# Editing a minibinder against a globin domain

The target is a globin domain-containing protein from an uncultured Tateyamaria species.

Target sequence: MAQIFPTDQEACVQRQDIKAVQASFNRVLPMRDEFSTTFYGRLFELAPSVRPMFPSDTTELRAKLVDTLDYVLLHLYNLDGLKSAVAELAQKHVDYGTLPDHFAPTGEALIHALDVHSKGGLTEAEQAAWLAVYTFISDTMIEAMENAKA

Starting binder: GYFLFFADYDELVEKIPDEELEELADYVIENLDENIEIMYRVVSKMKKKSPKAIKILKILKKKLSQ

Structure prediction before any mutation:
Amino acid sequence: MAQIFPTDQEACVQRQDIKAVQASFNRVLPMRDEFSTTFYGRLFELAPSVRPMFPSDTTELRAKLVDTLDYVLLHLYNLDGLKSAVAELAQKHVDYGTLPDHFAPTGEALIHALDVHSKGGLTEAEQAAWLAVYTFISDTMIEAMENAKA
Amino acid sequence: GYFLFFADYDELVEKIPDEELEELADYVIENLDENIEIMYRVVSKMKKKSPKAIKILKILKKKLSQ
């Protein structure tokens, strides 16, 4: 019988996912300038329509990418707090004109940049862990954005 | 959105209550070296640090130098 239940079994981030994303992110940090440059370049390739939502010079945003990921990764052991932080940003994203369709290319660009700049690439477990973390964040944001419009 | 599209989370860092910082620090110190490094970076970048945040930062710095 084909699977008729949700294909994602957990919206939750598991403990091994937390360890994997934290360790792999620390491996990327020596290449942080390259990582952040690759991320925005790939994002704008995958989703050119979002480009006008960003300043021409991404230097400041590139620096903030690492800081933002540090914040997210630190809070993976407090998912309720992380949900609240993400929800607080939902109105800003609605005001920016962000659409649910923007999140898939963002996740793809993120995992691509991590894979390129993590020495030796990401393992399969690390890729799955980053996908789990990103999915939690993006689902939370999309839900919060929909509630903000209501 | 962006995957947090990398704006305004530094504002959220400034709002982390001391109580939460203590809980995170205890957890991080107990569990993983990688977590210690991440928390050190987060607390270090807070523009205004309470006395508890300063104490936590010193503990984290000491752990990282060992």

All structures and effects described here come from computer models, and none has been checked in an experiment.

## The first helix at positions 8 and 5

The first variant is D8Y/Y27D, and computed binding goes up sharply. In the binder's first helix, D8 lies against target L89 and forms a salt bridge with K92. Tyrosine gives up the bridge but touches both residues and adds H93, plausibly because a broad ring suits this partly nonpolar surface. Position 27, in the second helix, loses its contact with target Y77.

The whole pose also shifts: binder F3 gains target Y96 and a backbone hydrogen bond to T98, and binder L4 reaches target F39. The gain cannot be assigned to either edit alone, and both go into the working design.

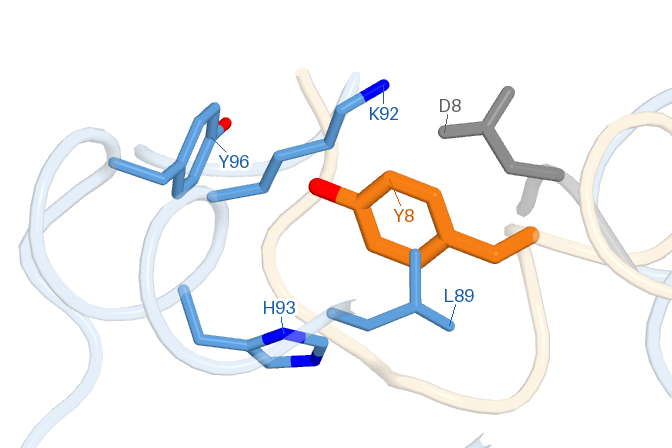
D8Y beside target L89, K92, H93 and Y96, with the old side chain in gray, the new one in orange and target residues in blue. The close-ups each come from a single predicted structure, whose polar contacts are dashed; the text counts only contacts that most of the models share.

With F5N/K45L, computed binding drops steeply. In the working design, binder F5 sits among target T68, V86, L89, I137 and M141, while K45 in the third helix forms a salt bridge with target D67. The variant has no reliable pose, so its contacts cannot be read. A small polar amide in a greasy pocket and the removal of a paired charge are both plausible costs.

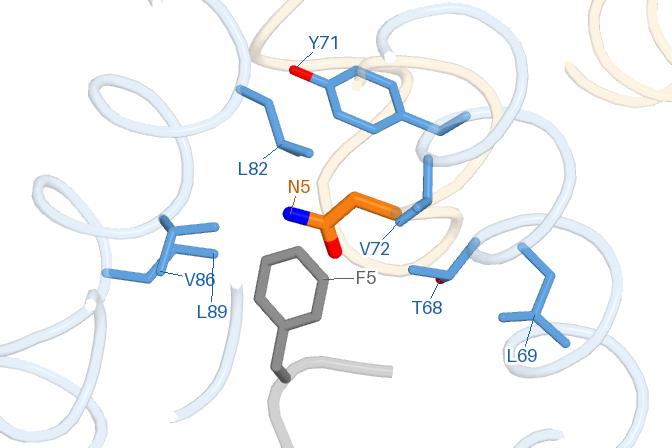
F5N laid onto the earlier design's pose, with target T68, L69, Y71, V72, V86 and L89.

F5H/V42I also sends computed binding far down. Again the model cannot place the binder with confidence. Histidine keeps a ring at position 5, but a smaller and more polar one, probably a poor match for that pocket. Binder V42 normally rests on target D70 and L74, and the effect of enlarging it cannot be separated out.

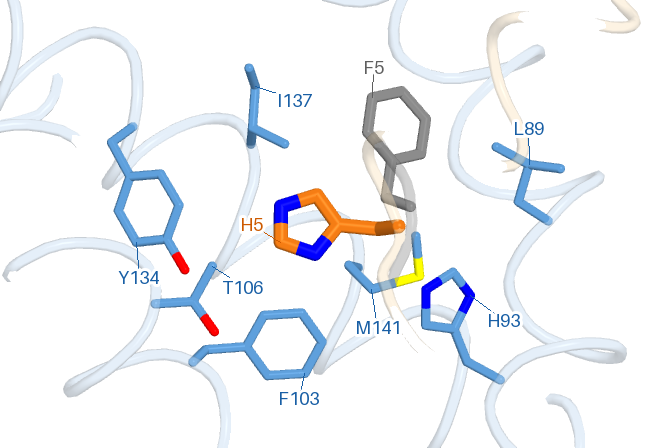
F5H with target L89, H93, F103, T106, Y134, I137 and M141.

## Position 9, the connecting loop and the N-terminal end

For Y9N/L32V/E34D, the result is a large fall in computed binding. Binder Y9 lies on target D67, T68 and Y71, whereas asparagine only grazes L89 and K92. In the loop before the third helix, V32 lacks the contact L32 makes with target Y77. D34 trades a salt bridge with target K19 for contacts with Q22 and A23 and a backbone hydrogen bond to N26. Binder F3 also loses target V50, Y96 and T98, so the disturbance extends well beyond the edited sites.

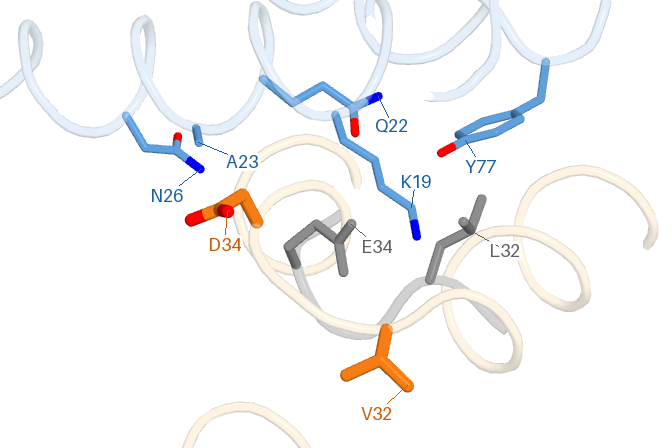
E34D and L32V near target K19, Q22, A23, N26 and Y77.

Next comes G1W/Y2Q, which lowers computed binding a great deal. Binder G1 hardly meets the target, while tryptophan settles against target V50, M53, F54, Y96 and H102. All of these are partners of binder F3, which now loses V50 and T98. Q2 also gives up the contact Y2 makes with target L61. The new ring may simply compete for a site that is already filled.

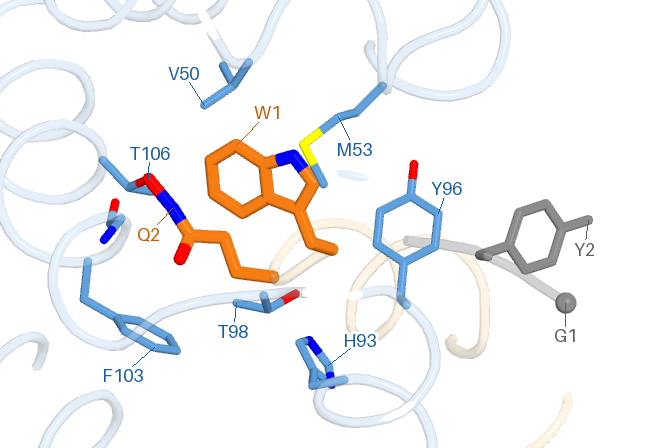
G1W and Y2Q, with the old binder laid onto the new pose, among target V50, M53, H93, Y96, T98 and H102.

F6R/L24I takes computed binding down heavily. No dependable pose emerges. In the working design, binder F6 is surrounded by target F39, L65, T68, L69, T106, L110 and Y134, and burying arginine's charge in such a nonpolar place is likely to be costly. Binder L24, which lies on target L74 and H75 from the second helix, changes shape too and may contribute.

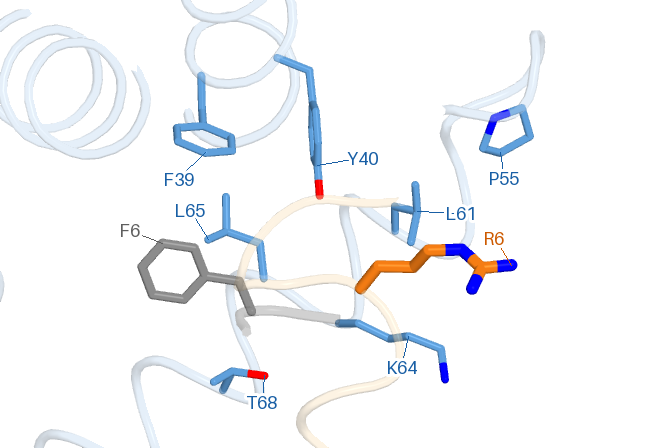
F6R laid onto the earlier design's pose, with target F39, Y40, L61, K64, L65 and T68.

## The aromatic side chains of the first helix

Under Y8N/L12I, computed binding goes down by a wide margin. Binder N8 keeps only target K92, without the L89 and H93 contacts of tyrosine. A helical turn away, I12 retains target Y71 and L89 but loses A85. Both edits thin the packing around L89, which may explain why binder F3 and L4 also lose their hold on target Y96 and F39, respectively.

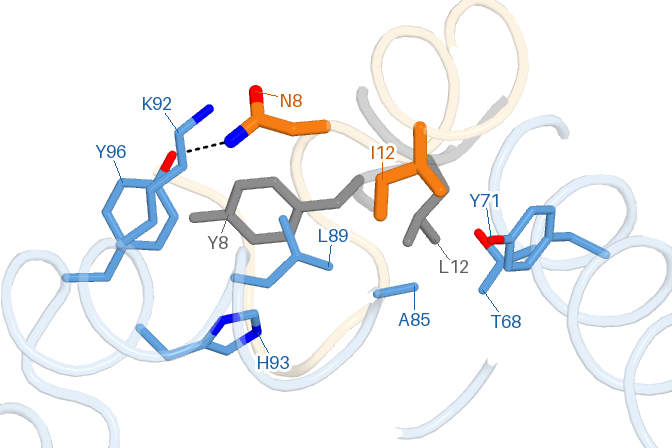
L12I and Y8N beside target Y71, A85, L89, K92 and H93.

The variant F6L/Y8H/L32K brings computed binding down, clearly though less severely. Binder L6 still touches target F39 and L65, but no longer reaches L69, T106, L110 or Y134. H8 keeps target L89 and hydrogen bonds to Y96 while losing K92 and H93, and K32 lets go of target Y77. Leucine has suitable chemistry for position 6 but seems too small to fill the space.

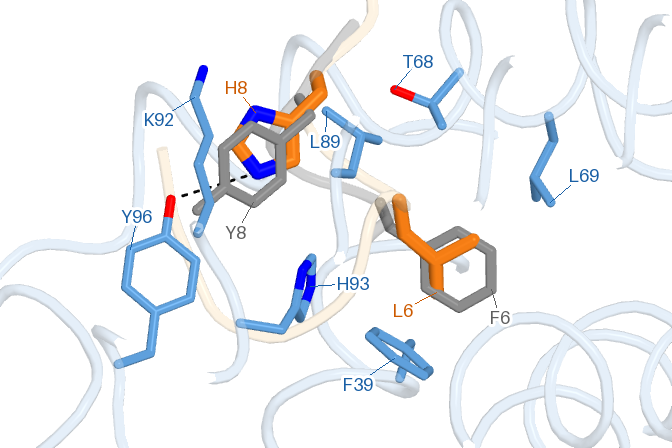
F6L and Y8H with target F39, T68, L69, L89, K92, H93 and Y96.

Y2R/F5L produces a steep decline in computed binding. Binder L5 keeps target T68, L89 and the backbone hydrogen bond to H93, but falls short of V86, I137 and M141. R2 exchanges packing on target L61 for a backbone hydrogen bond to Y96, and binder L4 loses target F39 and Y40. Alongside the asparagine and histidine variants, this suggests that position 5 needs size as well as nonpolar character.

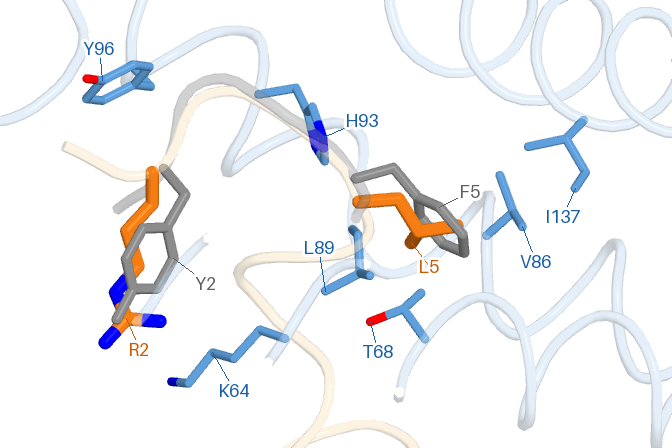
F5L and Y2R with target K64, T68, V86, L89, H93, Y96 and I137.

When the edits are F6L/L32I, computed binding goes far down. Binder L6 now packs only against target L65 and T68, the neighbouring F5 loses V86 and L89, and I32 makes no lasting target contact. An underfilled pocket is again a reasonable inference. However, both F6L variants also lose the contact between binder position 32 and target Y77, so the two effects remain entangled.

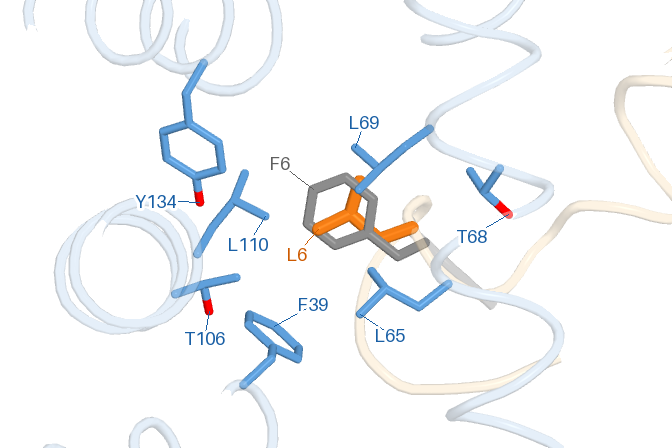
F6L among target F39, L65, T68, L69, T106, L110 and Y134.

## The surface around target Y71 and Q22

With Y9A/V13I/E34D, computed binding rises substantially. Binder A9 keeps target D67 and T68, adds K64 and makes a backbone hydrogen bond to T68. It no longer touches target Y71, but I13 packs on that ring where valine only brushed it. D34 loses the salt bridge to target K19 and barely meets Q22 and N26.

A small, helix-friendly alanine may let the first helix sit closer while the larger isoleucine takes over at Y71. The earlier asparagine at position 9 is more polar, suits a helix less well and lacked that help from position 13. E34D occurs in both variants, so it does not explain the difference by itself. All three edits join the working design.

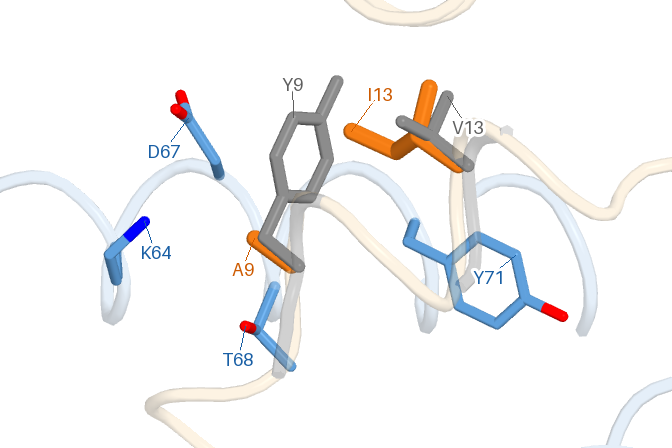
Y9A and V13I against target K64, D67, T68 and Y71.

N35L/I59E leaves computed binding essentially level. In the third helix, binder N35 hydrogen bonds to target Q22, while leucine packs against Q22 and Y77, perhaps an even trade. Position 59, in the fourth helix, has no persistent target contact in either form. The working design keeps N35 and I59.

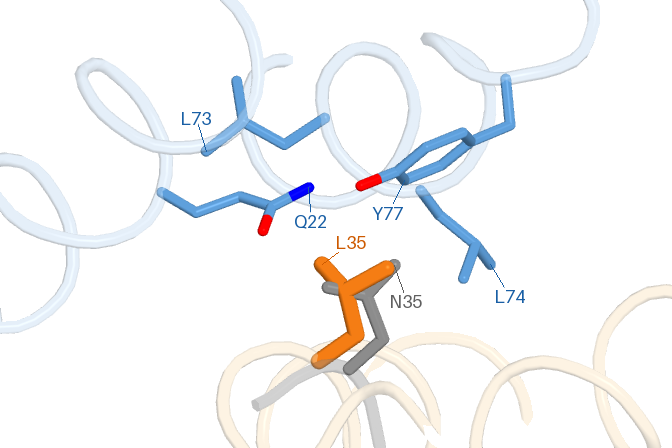
N35L near target Q22, L73, L74 and Y77.

## The N-terminal loop and its neighbours

Y2G/A7G/L24N cuts computed binding sharply. Binder G2 only skims target L61, where tyrosine packs, and N24 barely reaches target L74 and H75, where leucine does. Position 7 touches the target lightly either way. Binder L4 also loses target F39 and F54, and binder F6 loses L110. Besides removing packing, the glycines may loosen the segment that positions these side chains.

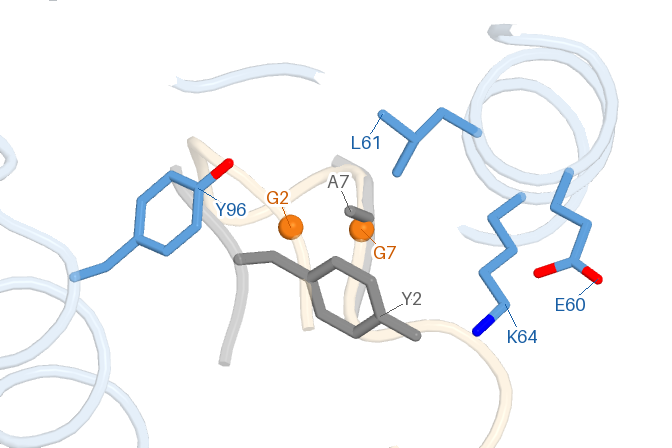
Y2G and A7G near target E60, L61, K64 and Y96.

A large drop in computed binding follows L4F/L12A/L24I. Binder L4 fits among target F39, Y40, F54 and T106, but phenylalanine ends up against K92 and Y96, possibly because it is too bulky for the original site. A12 keeps target Y71 while losing A85 and L89, and I24 keeps L74 while losing H75. Each edit gives up established packing, so none can be singled out.

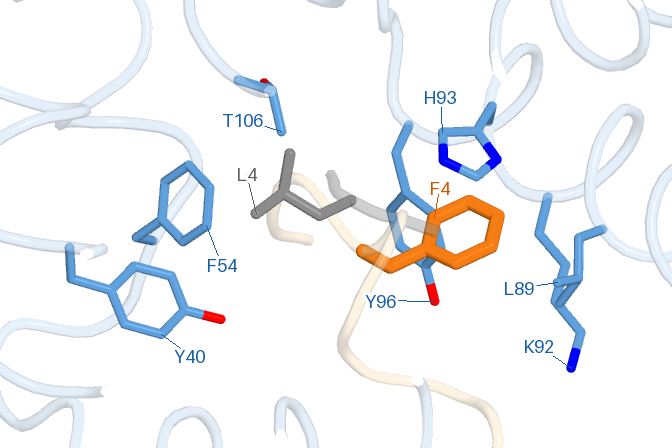
L4F with target Y40, F54, L89, K92, H93, Y96 and T106.

For F5I/F6Y/Y8I, computed binding goes down strongly. Binder I5 packs only on target H93, leaving the pocket around V86, I137 and M141, and I8 keeps only target L89. Y6 touches target Y40, L65 and T68 but loses F39, L69, T106, L110 and Y134. Its hydroxyl may be unwelcome in that nonpolar pocket, while isoleucine probably cannot match the reach of either ring it replaces.

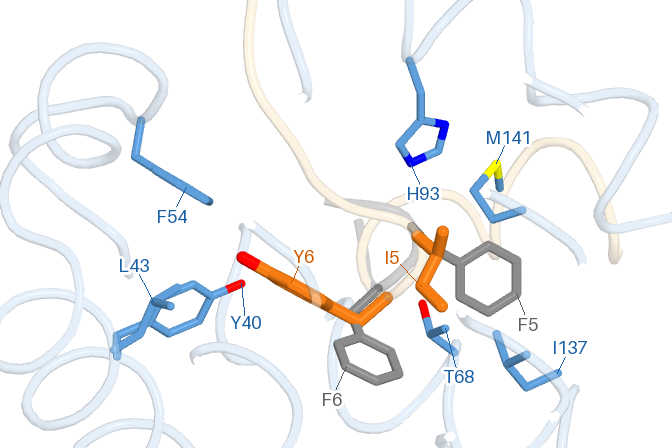
F6Y and F5I with target Y40, L43, F54, T68, H93, I137 and M141.

After F3Y/I13R/E20W, computed binding is far lower. Binder Y3 retains target M53, Y96 and the backbone hydrogen bond to T98, and adds one to H93. It loses packing on V50, F54, T98 and H102, suggesting that the hydroxyl fits poorly. R13 leaves target Y71 for a salt bridge with D67. W20 replaces a hydrogen bond to target H75 with packing on L74, H75 and N78. These new contacts apparently do not repay the lost ones.

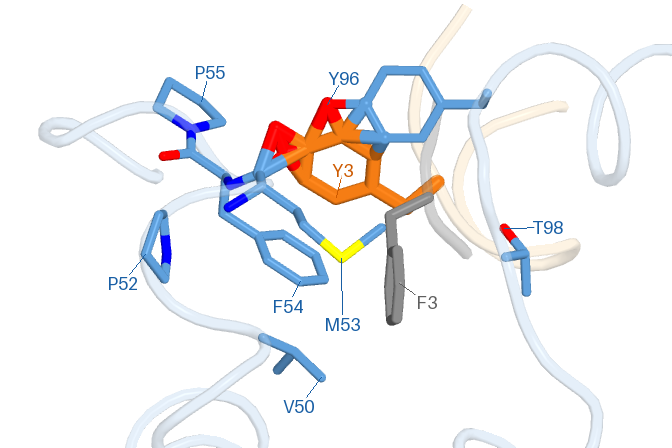
F3Y beside target V50, M53, F54, Y96 and T98.

## What this target wants from a binder

The best design is the starting binder with D8Y/Y9A/V13I/Y27D/E34D. Its computed binding is far above that of the start, and its interface is predicted with confidence.

Final sequence: GYFLFFAYADELIEKIPDEELEELADDVIENLDDNIEIMYRVVSKMKKKSPKAIKILKILKKKLSQ

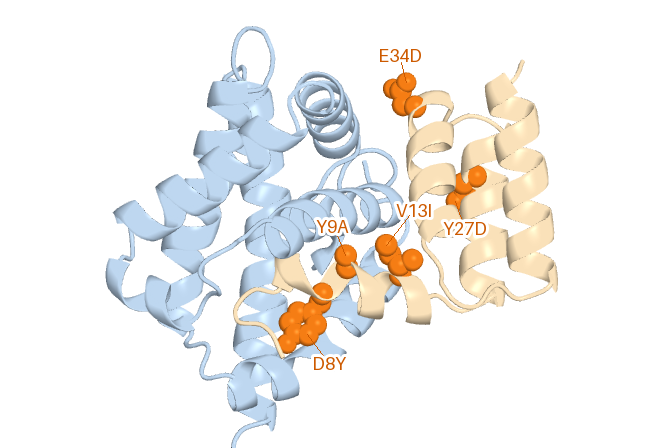
The whole final complex, with the target in pale blue, the binder in pale orange and side chains that differ from the start as orange spheres.

The predictions favor a nonpolar anchor at binder positions 3 to 6, though every trend here comes from combined edits. Phenylalanine suits position 3, by target V50, M53 and F54, and leucine suits position 4, by F39 and Y40. Phenylalanine is also preferred at 5, toward target V86, I137 and M141, and at 6, toward L65, L69 and L110.

Around this anchor, the models favor binder Y2 on target L61, Y8 over L89, K92 and H93, a small alanine at 9, and L12 and I13 on Y71. Binder L24, I38, M39 and V42 cover the patch around target L74, and L32 meets Y77. Salt bridges join binder D10, E11, R41 and K45 to target K64, K92, D70 and D67, respectively, although their individual value is not established. Positions 35 and 59 appear tolerant.

The predictions argue against putting polar, charged or smaller side chains in the phenylalanine pockets, even a tyrosine hydroxyl at 3 or 6. They also disfavor extra bulk at positions 1 and 4, glycines near the anchor, and new contacts gained by pulling the anchor out of place.